The target is a coenzyme F420-dependent NADP oxidoreductase from Actinomycetes, possibly a single domain of it: MEAALSSVVGIEGKTVLDATNLYGGTKPPAGFASNAEYVRSVTGGPTAKTFNANFASLFDRVPDARVWPSNLWSGDDQAKDVVERLSLDAGYEAIRLGQLTAASIQEGLAGVLFGIAQSGLGEFVYRMAPPEQL

The starting binder is an antibody Fv: VH: QVQLQQPGSELVRPGASVKLSCKASGYTFTDRNMHWVKQRPGQGLEWIGNIAPKKGETNYNEKFKRKATLTVDTSSNTAYMELSSLTSEDSAVYFCTVTRVIYWGQGTSVTVSS VL: DVVMTQTPLSLPVSLGDQASISCRSSQSLDDPEALSQFHWYLQKPGQSPKLLIYKVSKRVSGVPDRFSGSGSGTDFTLKISRVEAEDLGVYFCSQGYDDQYTFGGGTKLEIK

Computed backbone of the complex, before any changes:
């Protein structure tokens, strides 16, 4: 619980961005399907899961990247503007997965990305785009 | 968040040089290239060039390669553009911008007058 | 160099009208880098350009949904479905392929 909250970014008043992941098979707090849903229950405001599926070590490379990598998010509609502004500021295109109920799936994606990095690719960025924009 | 502070105006004489400043805040200065853009009154925008703050590497629009010199001072988070051999055609507003030309300073109005 | 040609140069409208601004590039902008670097700006009198639409069609947060961007290849369009007084100003398109940036000549949106 403390580790999950230590990765939370709060901006624009009460909107909360949760960047936490489920490490090593850990589970969200009892009664919640995701860390992000627990965070919303504690803070009471608009909440999004975002930035959990990008390597923080690459944040200094992305703002000048020639092609914009993707930043996934799941969250309440009221968090959309904050997520999109922070994604743009960081050099990413925000890509919505769904409402906050999709955060459990997005939290699981981190394990996929870490597995890919460990299997020989190293840390990477990704794009999710229609084929005609690749 | 990202803020770029520029002086409001500069009055200079023909043939002189001027060094324009752009002070950055709200991000890690060395992480983003600084760009400069010229706008003459009532006219379009022209990209001058950019500079990568870590090593001072520059990339210029060929039109401005002999007019503008871009530098940085990473200790003060400040970018500079020096314009040389000023003529009336250099009278313009000059903007600094970062993050792939997305965030803009307020611009410095340079007036070249006898 | 990629030349960006905007039309019209002046677009007089009545409030509530639809407005359409065209930007044509001298070469196709159909790869991810080119599309990632294609933007629209609004510059109001006495202000710096402000980003309105990025990556051809993505509205910056806070930009009203009456603004839409579209296009591919050499032809790009900005539309305003119902012009309001706060929309008046000069619109610029831009491209940034290969770390070289060029802008359209601007379109002044003004009241008839």
């Amino acid at each position: 619980m403390e580790a999950a909250l230590s990765s939370v970014v709060g901006i624009e008043g009460k909107t909360v961005l949760d960047a936490t992941n489920l490490y090593g098979g850990t589970k969200p707090p009892a009664g919640f399907a995701s860390n992000a849903e627990y965070v919303r229950s504690v803070t009471g405001g608009p909440t999004a899961k975002t930035f959990n599926a990008n390597f923080a070590s690459l944040f200094d490379r992305v703002p000048d990247a020639r092609v914009w990598p993707s930043n996934l998010w799941s969250g309440d509609d009221q968090a959309k503007d904050v997520v999109e502004r922070l994604s743009l500021d960081a050099g990413y295109e925000a890509i919505r997965l769904g409402q906050l109920t999709a955060a459990s799936i997005q939290e699981g994606l981190a394990g996929v990305l870490f597995g890919i990095a460990q299997s020989g690719l190293g840390e990477f960025v990704y794009r999710m785009a229609p084929p005609e924009q690749l | 968040q990202v803020q770029l502070q520029q002086p409001g105006s500069e009055l200079v004489r023909p043939g002189a040089s001027v060094k324009l400043s752009c002070k950055a805040s709200g991000y890690t200065f060395t992480d983003r290239n600084m760009h400069w853009v010229k706008q003459r009154p009532g006219q379009g925008l022209e990209w001058i060039g950019n500079i990568a703050p870590k090593k001072g590497e520059t990339n210029y629009n060929e039109k401005f390669k002999r007019k503008a010199t871009l530098t940085v001072d990473t200790s003060s988070n400040t970018a500079y553009m020096e314009l040389s051999s000023l003529t009336s055609e250099d009278s313009a507003v000059y903007f600094c911008t970062v993050t792939r030309v997305i965030y803009w300073g307020q611009g410095t109005s340079v007036t070249v007058s006898s | 160099d990629v030349v960006m040609t905007q039309t019209p140069l002046s677009l007089p409208v009545s409030l509530g009208d639809q407005a359409s601004i065209s930007c044509r590039s001298s070469q196709s902008l159909d790869d991810p880098e080119a599309l990632s670097q294609f933007h629209w700006y609004l510059q109001k009198p006495g202000q710096s350009p402000k980003l309105l639409i990025y990556k051809v069609s993505k509205r910056v947060s806070g930009v009203p949904d009456r603004f839409s961007g579209s296009g591919s290849g050499t032809d790009f369009t900005l539309k305003i479905s119902r012009v309001e007084a706060e929309d008046l100003g000069v619109y610029f398109c831009s491209q940034g392929y290969d770390d070289q940036y060029t802008f359209g000549g601007g379109t002044k949106l003004e009241i008839k």

The site spans target D60 to W68, parts of D81 to E93, and R127, Q133 and L134. It mixes helical acids with loops carrying arginines and a tryptophan. Numbering runs sequentially along each chain; binder residues are marked heavy-chain or light-chain, and other residues are the target's. Every structure and binding outcome here is computed, and none is measured.

Heavy-chain N33 in CDR-H1 meets D64, and light-chain P32 in CDR-L1 rests against V67 and L134. True or false: N33K/P32V strengthens binding. True, predicted binding improves, and this becomes the running best. Both positions keep their partners. Lysine may suit the acidic surroundings and valine the hydrophobic patch, but their contributions cannot be separated.

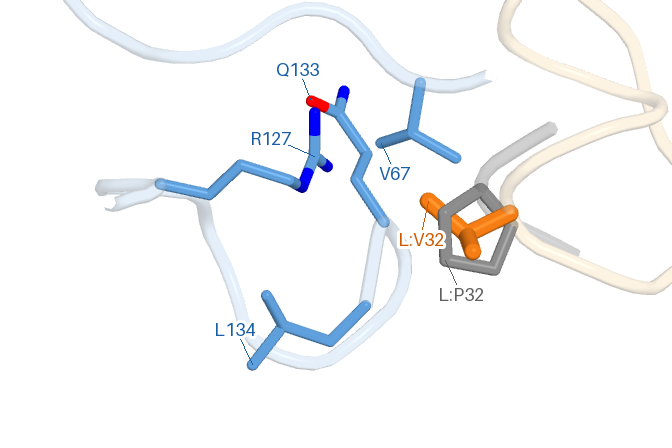
Light-chain P32V near V67 and L134, with the old side chain gray, the new one orange and target residues blue. In every panel, a dashed line is a polar contact in that particular model; the text counts only contacts that most of the models share.

The backbone of light-chain S36 hydrogen-bonds to W68. Is the interaction likely to be reinforced by S36W? No, it is likely undermined. The tryptophan reaches V67, W68, E93 and R127, but the hydrogen bond goes, and light-chain K55 loses W68. Its bulk probably disturbs the local fit.

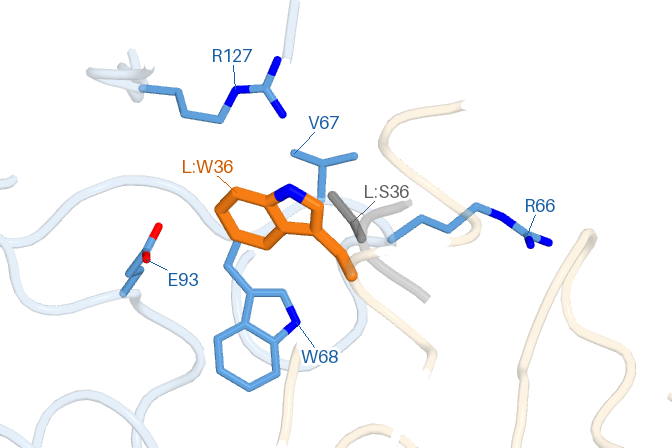
Light-chain S36W among V67, W68, E93 and R127.

Heavy-chain T99 in CDR-H3 grazes P63 and L88, while light-chain G96 in CDR-L3 bonds to R66 through its backbone. How would you characterise the impact of T99H/G96L? The bound state is predicted to be destabilised. Histidine bonds to the backbone of L88, D89 and G91, but both light-chain 96 and Q37 let go of R66, which may outweigh that gain.

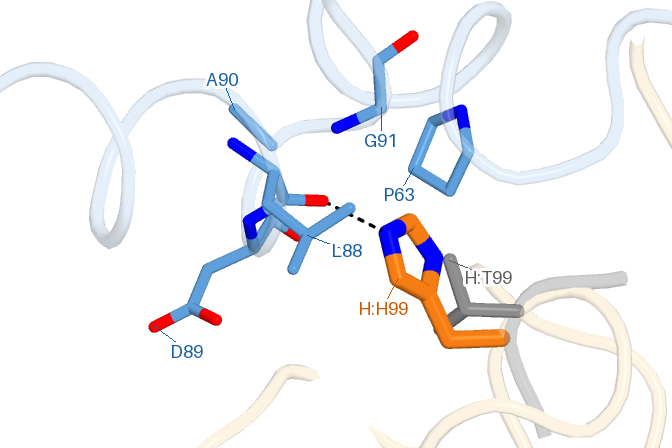
Heavy-chain T99H beside P63, L88, D89 and G91.

Heavy-chain R32 lies against P63 and bonds to the D89 backbone, close to heavy-chain T99. Does R32H/T99Y damage the interface? Yes, predicted binding suffers badly. No reliable bound arrangement emerges, so contacts cannot explain the loss.

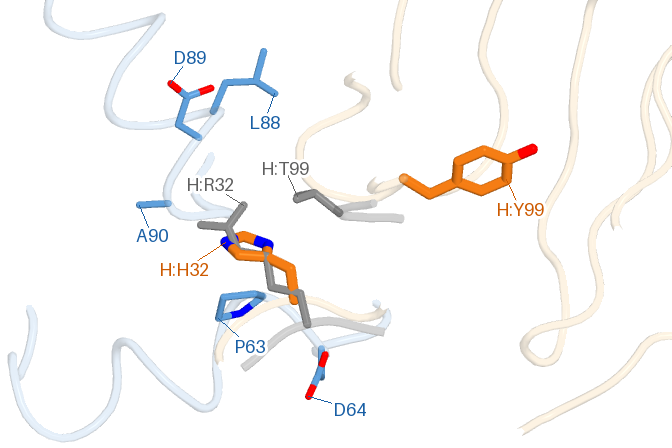
Heavy-chain R32H/T99Y with P63, L88 and D89.

Return to light-chain S36 and its backbone bond to W68. Say we engineer in S36D: gain, loss, or no real change? A predicted gain, and the new running best. Aspartate keeps that bond, adds another to the W68 backbone, touches V67 and forms a salt bridge with R127. A compact acid apparently suits this spot beside an arginine.

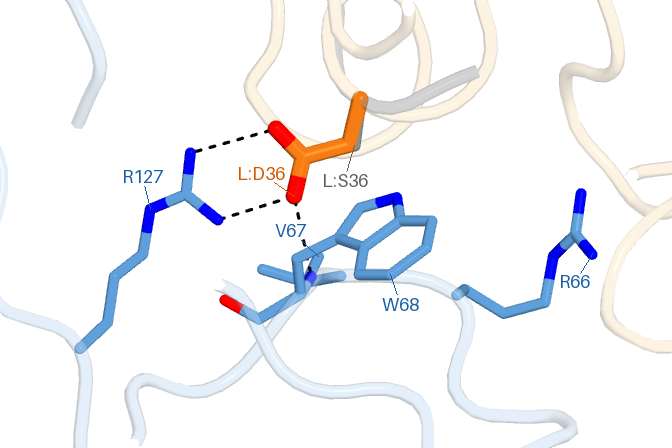
Light-chain S36D with V67, W68 and R127.

Heavy-chain R32 holds P63 and D89, heavy-chain K54 skims D60, and light-chain E33 forms a salt bridge with R66. True or false: R32Y/K54L/E33Q strengthens binding. False; predicted binding gets much weaker. Tyrosine preserves the arginine's contacts, leucine finds no lasting partner, and glutamine hydrogen-bonds to R66 without a charge. Light-chain G96 and D99 also lose their bonds to R66, so disruption there is a plausible cause.

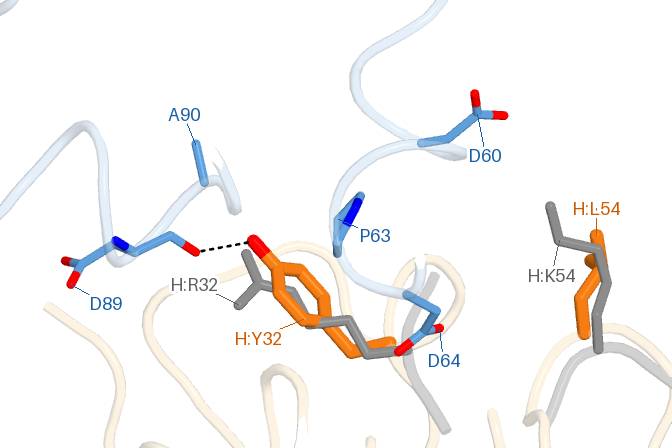
Heavy-chain R32Y/K54L near D60, P63 and D89.

Light-chain D99 also pairs with the charge of R66. Is the interaction likely to be reinforced by D99Q? No, it is likely left as is, and the running best stays. Glutamine lies against R66 without a salt bridge, which seems dispensable while light-chain E33 supplies one.

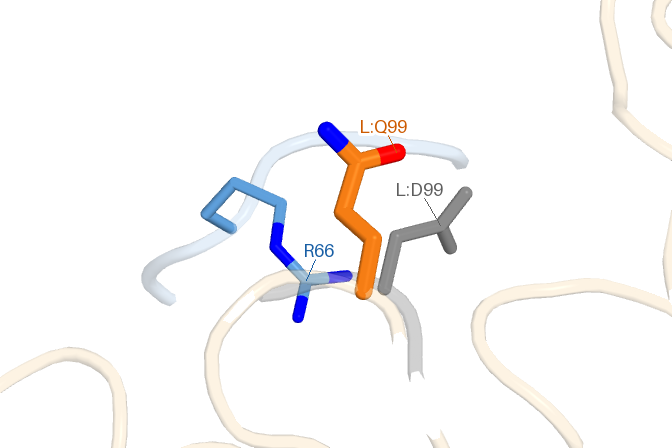
Light-chain D99Q beside R66.

Heavy-chain K33 touches D64 and bonds to it through its backbone. What does K33R do to the bound state? It is predicted to be essentially unaltered, so lysine stays. Arginine makes the same contacts, as we might expect from another long, positive side chain.

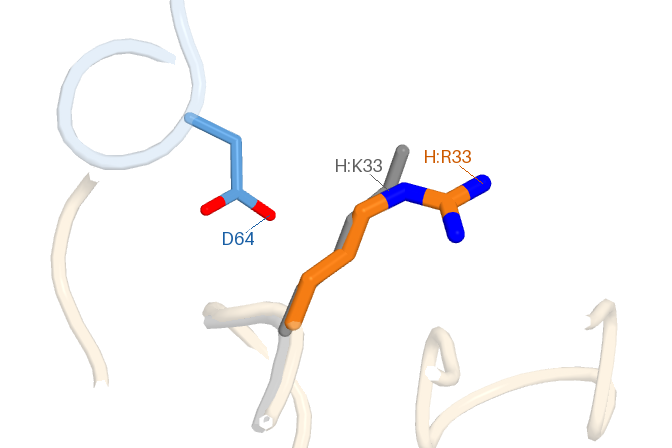
Heavy-chain K33R beside D64.

Heavy-chain D31 sits against the like-charged D60, heavy-chain T99 brushes P63, L88 and D89, and light-chain S61 in CDR-L2 hydrogen-bonds to D81. Does D31H/T99G/S61I damage the interface? Yes, binding likely suffers. Histidine bonds to the D60 backbone, but glycine makes no stable contact, and isoleucine meets D81 and R85 without hydrogen bonds. Losing the serine's hydroxyl may contribute, as may heavy-chain R100 slipping from D64 and A65.

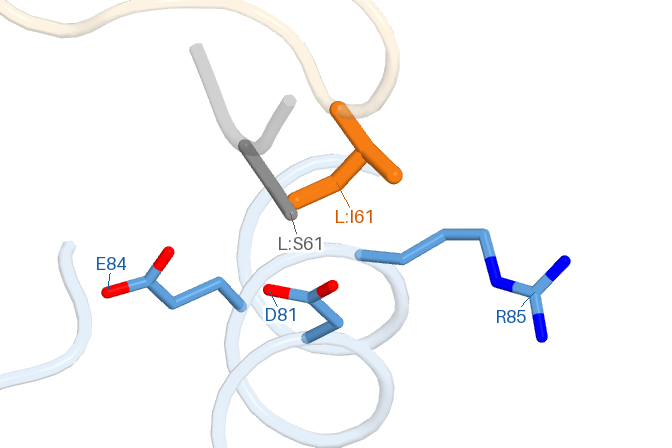
Light-chain S61I with D81, E84 and R85.

Heavy-chain D31 still faces D60, while light-chain Y97 and D98 only graze R66. With D31S/Y97E/D98S, is there a gain, a loss, or no real change? No real change is predicted, and the mutations are dropped. Serine keeps the D60 contact without the repulsion, and the other two remain peripheral. That charge clash seems to cost little.

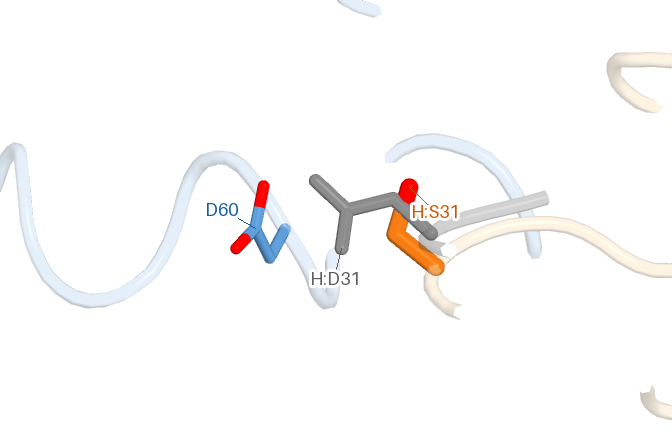
Heavy-chain D31S beside D60.

In CDR-H3, heavy-chain R100 bonds to the backbone of P63, A65 and G91 and lies against W68, while heavy-chain Y103 bonds to D89. True or false: R100K/Y103Q strengthens binding. False; predicted binding is essentially unchanged, and the running best stands. Lysine keeps only the A65 bond but still touches D64 and W68, and glutamine still bonds to D89. The arginine's wider network appears unnecessary.

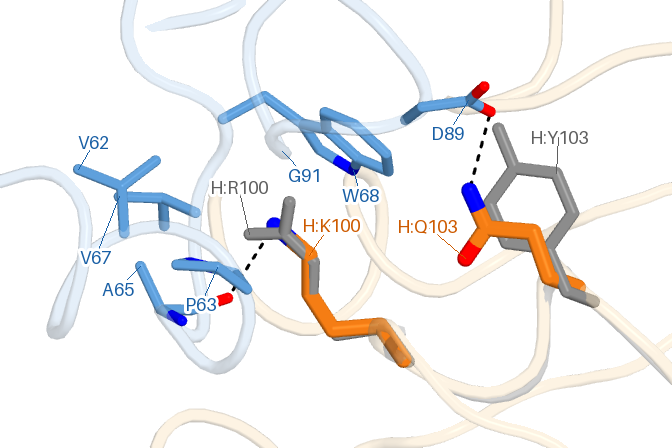
Heavy-chain R100K/Y103Q with P63, A65, W68, D89 and G91.

Take heavy-chain R100 and Y103 again, with those same partners, plus light-chain Y97 at the edge of R66. Is the interaction likely to be reinforced by R100Y/Y103V/Y97S? No, it is likely undermined severely. The new tyrosine bonds to the backbone of V62 and A65, but valine hardly reaches D89, serine has no steady partner, and light-chain D99 loses its salt bridge. Removing a positive charge near the acids or shortening the reach to D89 could each be responsible.

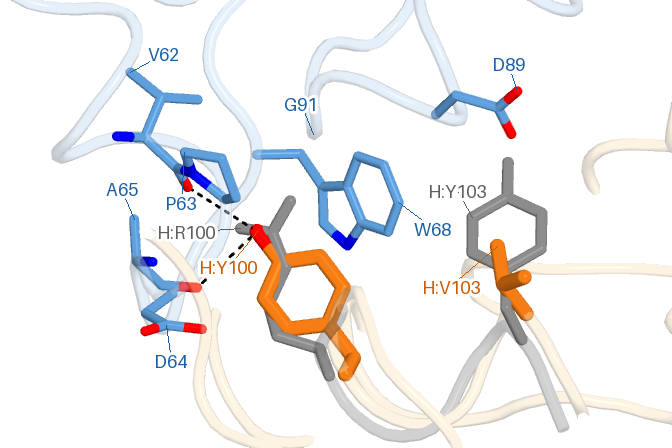
Heavy-chain R100Y/Y103V with V62, A65, W68 and D89.

Once more, heavy-chain R100 grips the backbone around A65 and heavy-chain Y103 bonds to D89. How would you characterise the impact of R100K/Y103F? The modelled bound state is about as stable, so neither is kept. Lysine behaves as before, and phenylalanine rests on L88 and D89. Close contact can apparently replace the hydrogen bonds at heavy-chain 103.

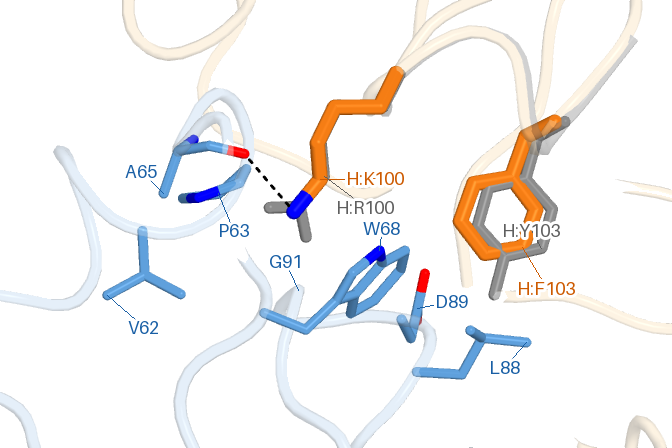
Heavy-chain R100K/Y103F with A65, W68, L88 and D89.

Light-chain D36 engages V67, W68 and R127, light-chain Y54 in the framework covers W68 and L88, and light-chain S61 bonds to D81. Does D36G/Y54L/S61T damage the interface? Yes, predicted binding suffers greatly. Glycine retains only its backbone bond to W68, leucine keeps the tyrosine's partners, and threonine bonds to E84 instead. Light-chain K58 also loses its salt bridge to E93. Lost charge pairs and a smaller surface against W68 may both matter.

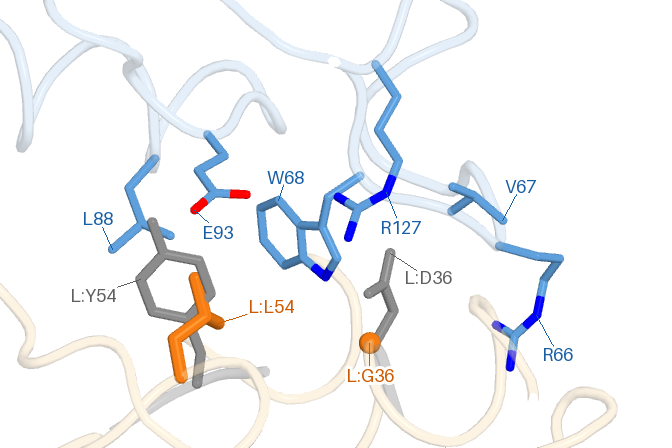
Light-chain D36G/Y54L with W68, L88, E93 and R127.

Next to light-chain D36, with its bridge to R127, light-chain Q37 bonds to the R66 backbone. Say we introduce D36G/Q37M: gain, loss, or no real change? A predicted loss. The bridge disappears again, methionine touches R66 without bonding, and heavy-chain R100 loses its hold on P63 through A65. Both mutations remove polar anchors, which probably loosens the grip on this loop.

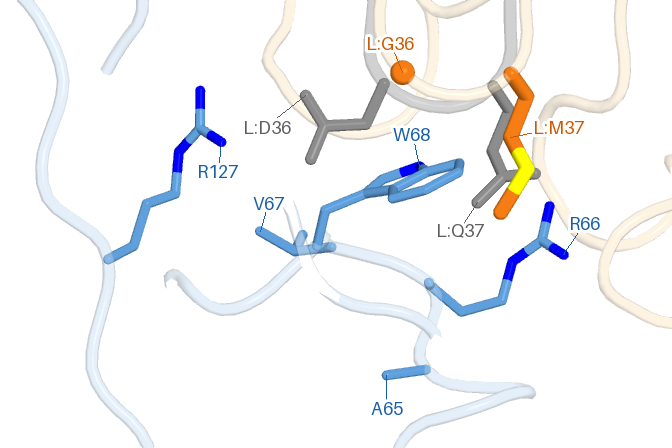
Light-chain D36G/Q37M with R66, W68 and R127.

Heavy-chain R100 and Y103 hold the A65 region and D89, while light-chain Y54 covers W68 and L88. True or false: R100K/Y103Q/Y54W strengthens binding. True, predicted binding improves, and all three join the running best. Lysine bonds to the A65 backbone, glutamine to D89, and tryptophan spans W68, L88 and now E93. Since R100K/Y103Q alone was neutral, the broader ring probably supplies the gain.

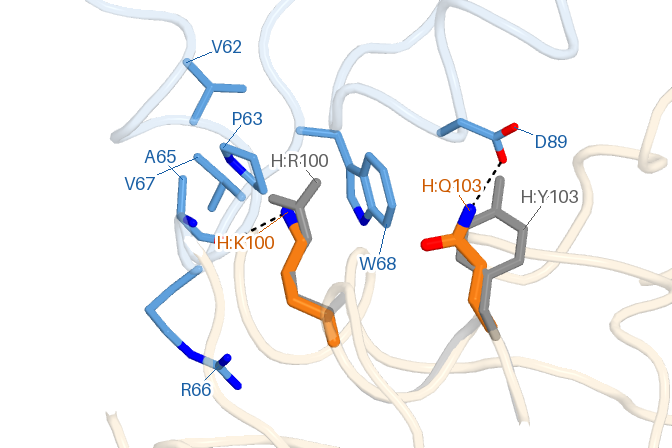
Heavy-chain R100K/Y103Q with A65, W68 and D89.

Heavy-chain T99 lightly touches P63, L88 and D89, and light-chain D36 anchors W68 and R127. Is the interaction likely to be reinforced by T99S/D36R? No, it is likely undermined severely, and no dependable complex is predicted. An arginine facing R127 should be repelled, though we have no contacts to confirm this and cannot clear the serine.

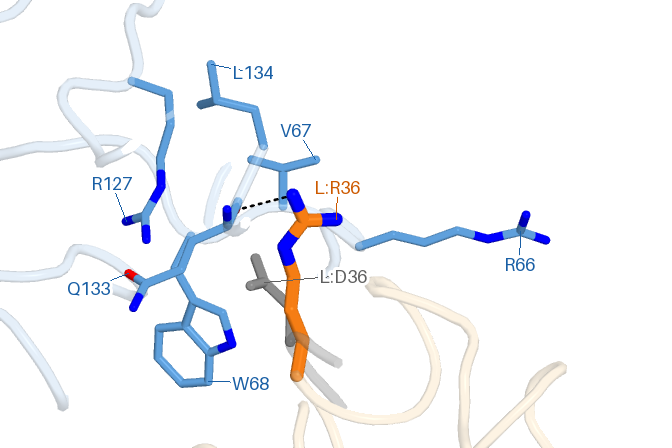
Light-chain D36R with V67, W68 and R127.

The overall best carries heavy-chain N33K/R100K/Y103Q and light-chain P32V/S36D/Y54W. It is predicted to bind far better than the start, with a confidently modelled interface.

Its sequence is: VH: QVQLQQPGSELVRPGASVKLSCKASGYTFTDRKMHWVKQRPGQGLEWIGNIAPKKGETNYNEKFKRKATLTVDTSSNTAYMELSSLTSEDSAVYFCTVTKVIQWGQGTSVTVSS VL: DVVMTQTPLSLPVSLGDQASISCRSSQSLDDVEALDQFHWYLQKPGQSPKLLIWKVSKRVSGVPDRFSGSGSGTDFTLKISRVEAEDLGVYFCSQGYDDQYTFGGGTKLEIK

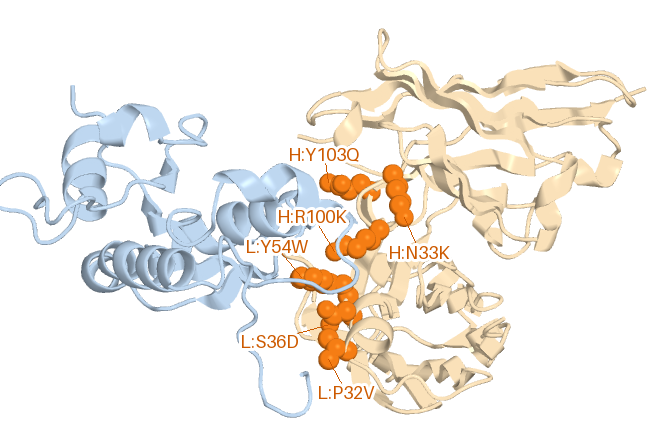
The final complex, with the target pale blue, the binder pale orange and side chains that differ from the start as orange spheres.

So what does this target want? The predictions favor a close fit around W68: a compact acid at light-chain 36 that also reaches R127, and a broad aromatic at light-chain 54 extending over L88. They favor keeping light-chain E33, Q37 and G96 around R66, whereas the charge of light-chain D99 is optional. The best design also places valine at light-chain 32 against V67 and L134, lysines at light-chain 55 and 58 against E93, and serine at light-chain 61 against D81.

On the acidic side, they favor lysine or arginine at heavy-chain 33 and 100, and a side chain at heavy-chain 103 that reaches D89, whether tyrosine, phenylalanine or glutamine. They disfavor bulk at light-chain 36, and probably glycine or a positive charge there. Heavy-chain R32 and T99 look safest left alone, although each was only changed alongside other mutations. Above all, the predictions warn against adding contacts at the expense of the hold on R66 and W68.